We start with a 64-residue minibinder set against its target, a bacterial cyclophilin-like domain-containing protein.

The starting design: EEEELSSSESRRKRRRLLRRLAKALDRKMFPRGKKAPSEQIKKALEYYAENPEELEATVAELAQ

The target: MNKLIITFMICFFSIVSYAKDNQTMTDVQIKLIMNDKIVTATLVDNETTRDFIKLLPLNLTLEDYANTEKISNLPKKLSTKGVPAGYTPSKGDIAYYAPWGNLAIFHKNFSYSRGLVILAKLDSDIELFEVQGSINVKIELIK

A model of the two together, with the target as the first chain:
Amino acid sequence: MNKLIITFMICFFSIVSYAKDNQTMTDVQIKLIMNDKIVTATLVDNETTRDFIKLLPLNLTLEDYANTEKISNLPKKLSTKGVPAGYTPSKGDIAYYAPWGNLAIFHKNFSYSRGLVILAKLDSDIELFEVQGSINVKIELIK
Amino acid sequence: EEEELSSSESRRKRRRLLRRLAKALDRKMFPRGKKAPSEQIKKALEYYAENPEELEATVAELAQ
């Protein structure tokens, strides 16, 4: 049980993000910057997300796929050690698809997919990803 | 170390399975009339070559 508390500055994402309300074990958020819009997502703590945040900040071009998601290749494969074999994505999920090594942002529910690993859930503004066409996004950890 | 009946036979069987998987992935992951990018197919084949248990599990699921 580690409760190192810094009440003055909560800018240390992994050290001082230990708030009372921990819906996730890490309580870590990312921001997705698209032109003049910023959207946040809350990470789901697992081996794959811990690898994912080591790549941040990232500049990605998201492309439409299957009318359910936006996708972009990642520059490196992520570890899937200890994660479930797959899962059923919900609208607003940000996931990693291991066979392709890509990031997927779902703007509609989709069926169970083996090899799919949850990384984060969009906190709001899911409809921004429903617009057809490529989206340039910068992804950063929230300080 | 050489407990397999034939390592070349094992490699040939795995290549056949990978080709069948790639074709099934193309039909399932890429709707009719939309072709999978060759890069994504190559990435999937590399992934399953390195993860043979996942290949067997995935093929079993796709056969249903």

Every structure here is a model, and every effect on binding is predicted from those models rather than measured.

From a binder loop, Met29 and Phe30 reach an aromatic patch made of the target's Tyr65, Tyr97 and Trp100. The binder's second helix lies along target residues Ala98, Pro99 and Trp100, and its third helix offers Glu54 and Glu61 to the target's Arg114. Each candidate is built on the best design so far, which we call the current lead.

## Candidate 1: positions 29, 40, 58 and 61

We have arginine in place of Met29, serine in place of Gln40, tyrosine in place of Thr58 and aspartate in place of Glu61. Met29 touches the aromatic patch, and Gln40 hydrogen-bonds to target Asn73 and meets Trp100. Thr58 grazes target Arg114, with which Glu61 forms a salt bridge.

With these mutations, predicted binding deteriorates versus the start. The model cannot place the binder reliably. Shorter side chains at 40 and 61 may fall short of their partners, but we cannot single out a cause.

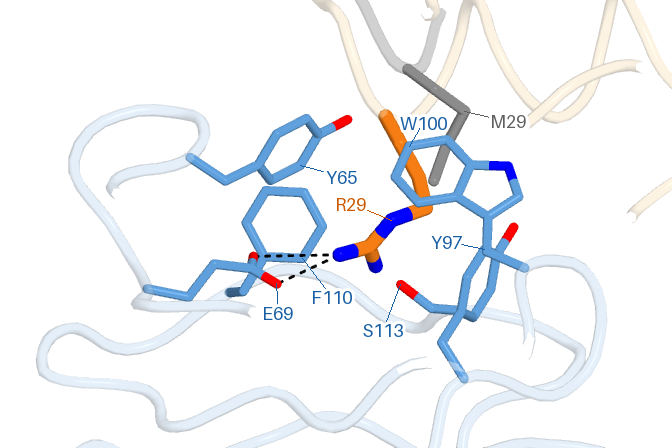
Arginine (new, orange) in place of Met29 (old, gray), with target residues in blue, including Tyr65, Glu69, Tyr97 and Trp100. Here and below, any dashes link polar atoms that lie close in one sampled model; the text goes by what most predictions agree on, which may be fewer bonds.

## Candidate 2: position 58

Next comes glutamate in place of Thr58, the third-helix residue that brushes target Arg114.

The predicted verdict on binding: worsened. No convincing bound arrangement emerges. An acid near arginine sounds attractive, but this helix already carries Glu54 and Glu61, so another may crowd like charges together.

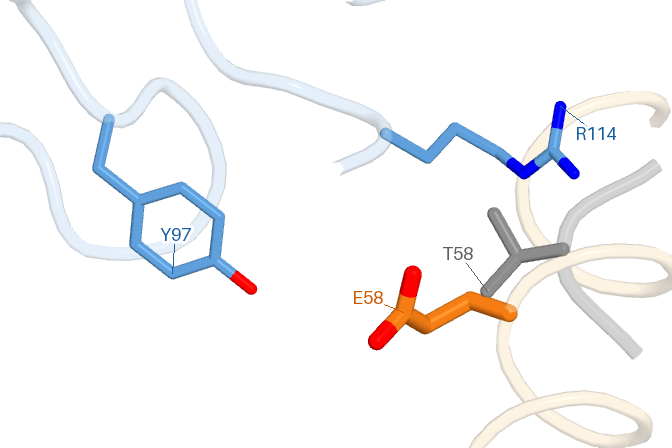
Glutamate in place of Thr58, with target Tyr97 and Arg114.

## Candidate 3: position 30

Now consider tyrosine in place of Phe30, whose ring rests against the target's Tyr65 and Trp100.

For predicted binding, this mutation is about neutral, and the start remains the current lead. The tyrosine keeps no consistent contact with the target, which suggests that the original ring's contacts are dispensable.

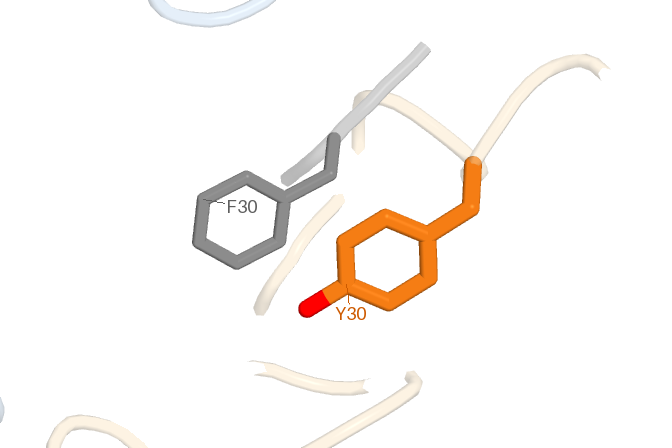
Tyrosine in place of Phe30, with the old binder overlaid on the new pose and no target residue near enough to draw.

## Candidate 4: position 47

The second helix is altered by isoleucine in place of Tyr47, which covers target Ala98 and Pro99.

The binder's predicted grip loosens, and its placement becomes uncertain. Aromatic rings stack well against proline, and a shorter, branched side chain probably cannot supply that flat face.

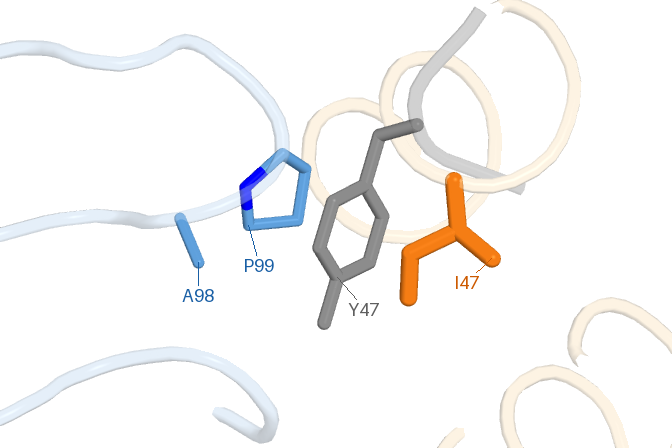
Isoleucine in place of Tyr47, overlaid on the earlier pose, with target Ala98 and Pro99.

## Candidate 5: position 30

What about glycine in place of Phe30, removing the loop side chain that meets target Tyr65 and Trp100?

Predicted binding improves over the current lead, and we carry the mutation forward. Glycine only skims those two residues, but the binder shifts, and its Pro31 settles against Tyr65, Tyr97 and Trp100. Losing the ring, which tyrosine retained, plausibly gives the loop room and flexibility to reseat itself.

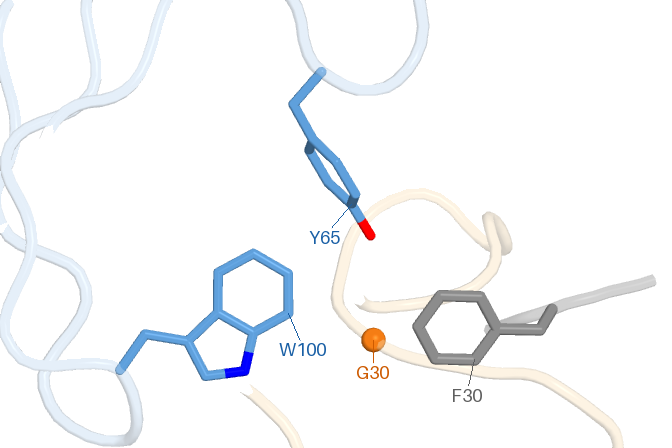
Glycine in place of Phe30, with the old binder overlaid on the new pose beside target Tyr65 and Trp100.

## Candidate 6: positions 34, 36, 43 and 50

Here the loop takes arginine in place of Lys34 and glutamate in place of Ala36, while the second helix takes glutamate in place of Lys43 and lysine in place of Glu50. Lys34 contacts target Tyr65 and Ala66, Ala36 and Lys43 touch target Trp100, and Glu50 pairs with target Lys77.

Our computed binding verdict: much worse. The model finds no dependable fit. Lys50 may repel its former partner, and acids may suit the tryptophan's surroundings poorly, though these effects cannot be separated.

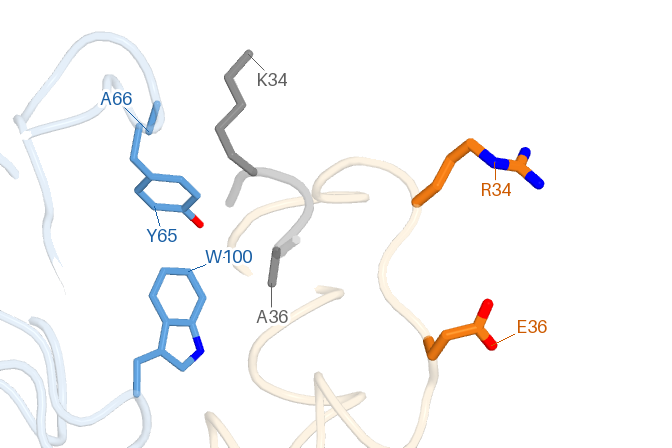
Arginine in place of Lys34 and glutamate in place of Ala36, overlaid on the earlier pose, with target Tyr65, Ala66 and Trp100.

## Candidate 7: position 31

Take tryptophan in place of Pro31, the loop residue now touching all three rings of the target's aromatic patch.

For binding, this is predicted to be harmful. The new side chain reaches only Trp100, and the binder's Arg32 loses contact with target Ala66, Phe106 and Phe110. Compact, rigid proline probably helps to position its neighbor.

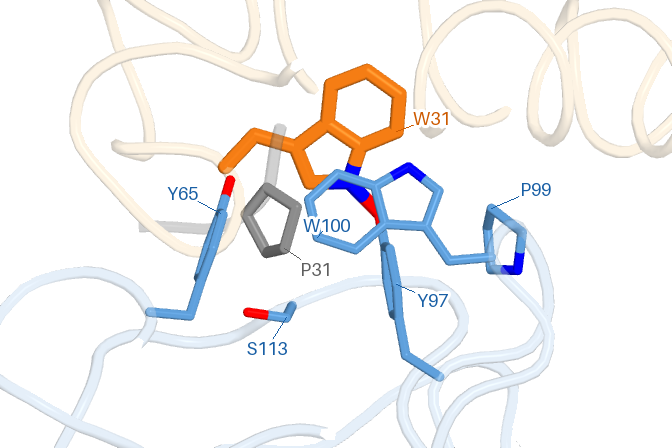
Tryptophan in place of Pro31, with target residues including Tyr65, Tyr97 and Trp100.

## Candidate 8: positions 4, 20, 26 and 36

The binder receives aspartate in place of Glu4 near its N-terminus, lysine in place of both Arg20 and Asp26 in the first helix, and proline in place of Ala36 in the loop. Only Ala36 has a regular target partner, Trp100.

The modelled grip tightens, and all four mutations stay. Pro36 still touches Trp100, while the others remain off the interface. Proline may stiffen the loop usefully, but the credit belongs to the group.

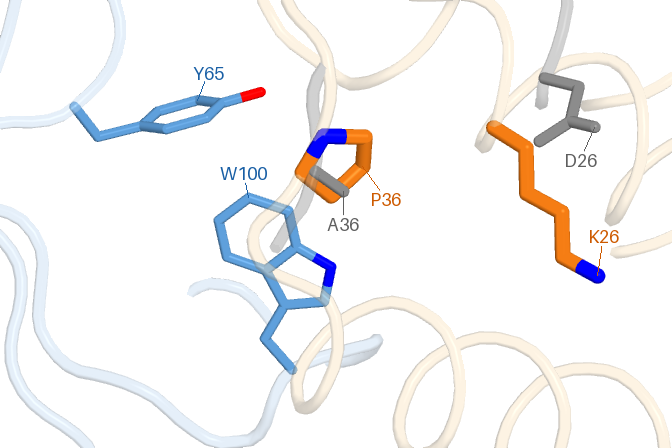
Proline in place of Ala36 and lysine in place of Asp26, with target Tyr65 and Trp100.

## Candidate 9: positions 24 and 28

This candidate has leucine in place of Ala24 in the first helix and glycine in place of Lys28 in the loop. Neither original residue consistently touches the target.

Computed binding improves, making this the current lead. The new residues make no lasting target contact either, so contacts do not explain the gain.

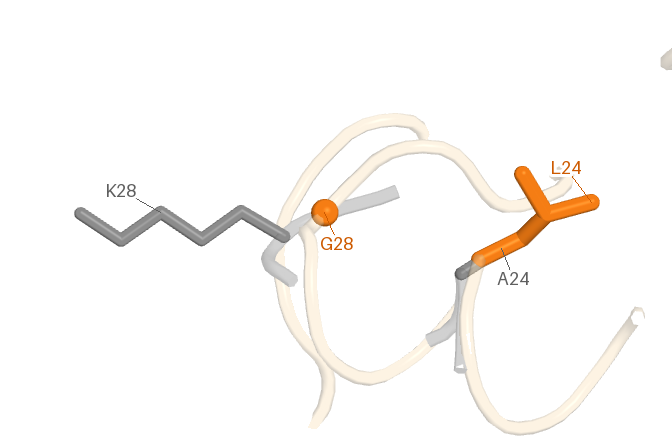
Leucine in place of Ala24 and glycine in place of Lys28, with no target residue close enough to show.

## Candidate 10: position 44

Back in the second helix, we have tryptophan in place of Ala44, whose backbone hydrogen-bonds to the backbone of target Pro99.

The verdict on predicted binding: greatly worsened. The tryptophan hydrogen-bonds to target Tyr97 and presses against Tyr97, Pro99 and Trp100. Yet the backbone bond is gone, as is the hydrogen bond from binder Arg32 to target Ser113. Added bulk seems to disturb a close fit that is worth more than the new contacts.

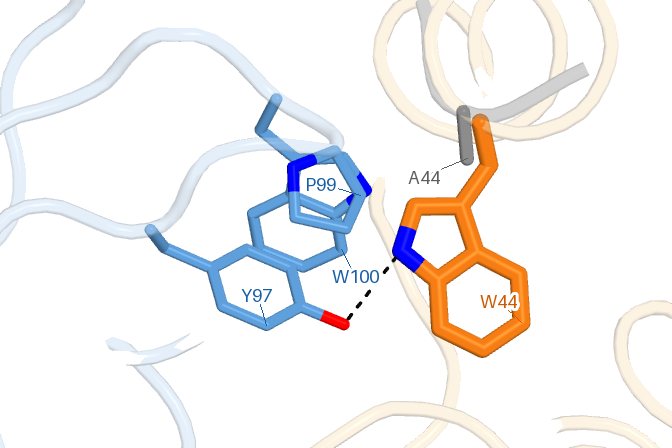
Tryptophan in place of Ala44, with target Tyr97, Pro99 and Trp100.

## Candidate 11: position 32

Now we put methionine in place of Arg32. This loop arginine lies against the target's aromatic patch and Phe110, forms a salt bridge with Glu69 and hydrogen-bonds to Ser113.

For modelled binding, the mutation is very harmful. Methionine keeps the patch but loses Phe110 and both polar links. The site apparently needs arginine's charged, hydrogen-bonding tip as well as a long side chain.

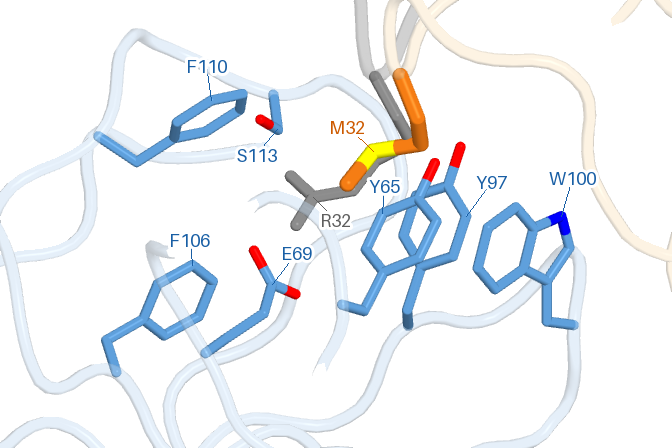
Methionine in place of Arg32, with target residues including Glu69, Phe110 and Ser113.

## Candidate 12: position 43

The second helix is altered by tryptophan in place of Lys43, which leans on target Trp100.

The expected grip loosens sharply, and the model cannot settle where the binder sits. Lysine's slender, flexible chain may fit alongside that ring where a bulky indole cannot.

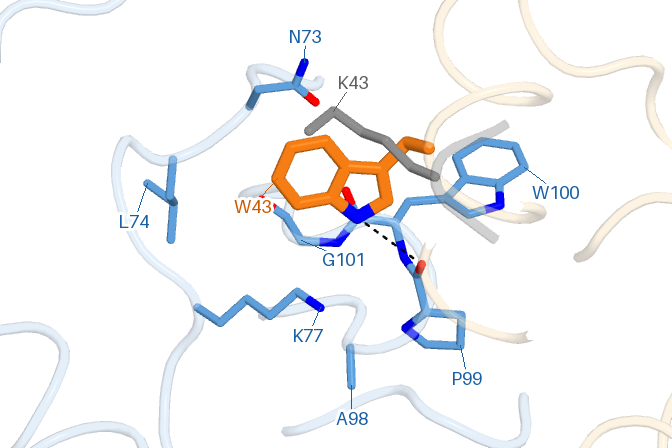
Tryptophan in place of Lys43, with target residues including Asn73, Lys77, Pro99 and Trp100.

## Candidate 13: positions 32 and 48

Methionine in place of Arg32 returns, joined by phenylalanine in place of Tyr48 in the second helix. The arginine's target partners include Glu69 and Ser113, and the tyrosine's is Pro99.

Predicted binding deteriorates severely versus the current lead, with no trustworthy placement. Methionine alone already does great damage, so we learn little about removing the tyrosine's hydroxyl.

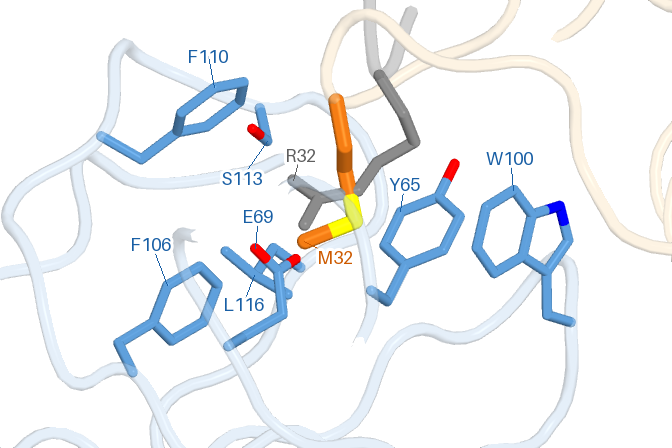
Methionine in place of Arg32, with target residues including Tyr65, Glu69, Phe106 and Ser113.

## Candidate 14: positions 5 and 25

In the first helix, consider glutamate in place of Leu5 and lysine in place of Leu25. Neither leucine maintains contact with the target.

The modelled binding verdict: far worse. The replacements also stay off the interface, but binder Arg32 loses touch with target Phe110. Perhaps the leucines support the binder's own fold, and charges there unsettle the loop.

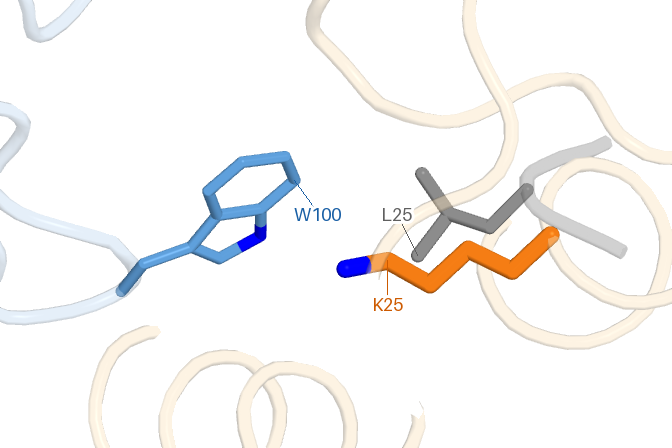
Lysine in place of Leu25, with target Trp100.

## Candidate 15: position 31

Here is glutamate in place of Pro31, a loop residue that in the current lead only grazes target Tyr97.

For binding, the prediction is a large loss. Glutamate gains a hydrogen bond to Tyr97, while binder Arg32 loses its bond to target Ser113. As with tryptophan here, the neighbor suffers, which again suggests that proline shapes the loop.

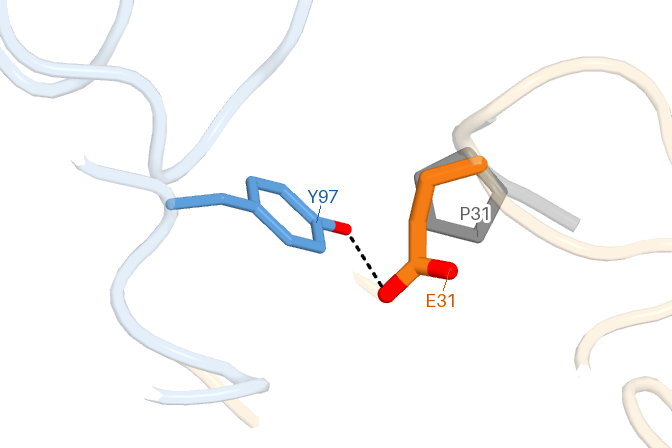
Glutamate in place of Pro31, with target Tyr97.

## Candidate 16: position 63

The third helix receives serine in place of Ala63, which has no regular target partner.

The predicted grip tightens, and we keep the mutation. Serine has no such partner either, so the contacts leave this gain unexplained.

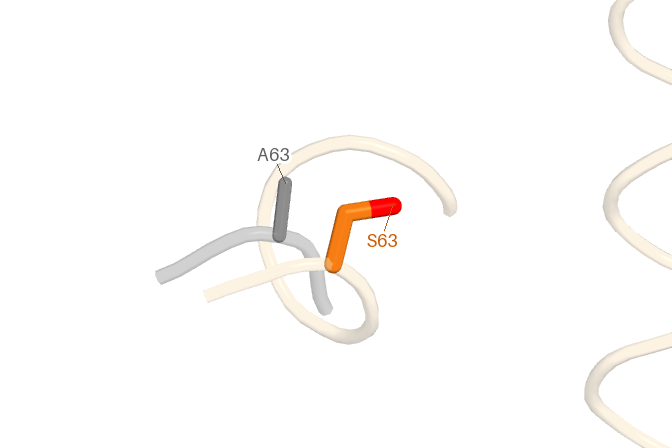
Serine in place of Ala63, with no target residue within drawing distance.

## The resulting design

The overall best is candidate 16: EEEDLSSSESRRKRRRLLRKLAKLLKRGMGPRGKKPPSEQIKKALEYYAENPEELEATVAELSQ

It carries Asp4, Lys20, Leu24, Lys26, Gly28, Gly30, Pro36 and Ser63. Its interface is confidently modelled, and its predicted binding is far better than the starting design's.

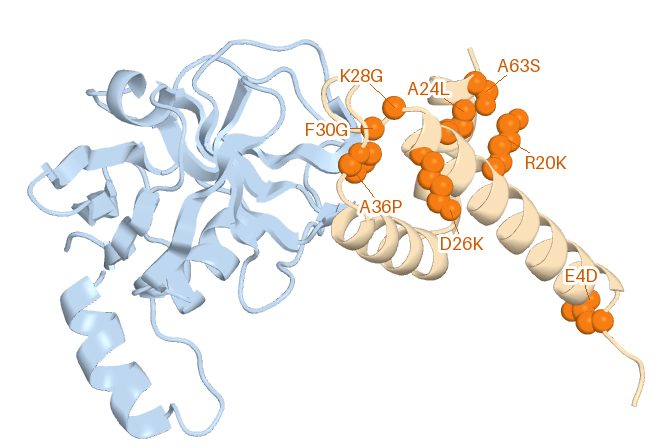
The final complex, with the target pale blue, the binder pale orange and side chains that differ from the start as orange spheres.

So what does this target want? The predictions favor a binder loop with glycine at 30, proline at 31 against the aromatic patch, and arginine at 32 reaching target Glu69, Ser113 and Phe110. The binder's Lys34 and Pro36 extend that contact over Tyr65 and Trp100, respectively.

In the second helix, they favor slender lysine at 43 beside target Trp100, small alanine at 44 for a close backbone approach to Pro99, and an aromatic ring at 47 over Ala98 and Pro99. Binder Gln40 and Tyr48 complete this face, while Glu54 and Ala57 meet target Arg114, though none of these four is tested alone.

The predictions discourage bulk at 43 or 44, replacing Pro31, removing the charged tip at 32, adding an acid at 58, and putting charges at 5 and 25 together. Above all, they favor preserving the position of Arg32, since a new contact nearby can come at the cost of that arginine's own.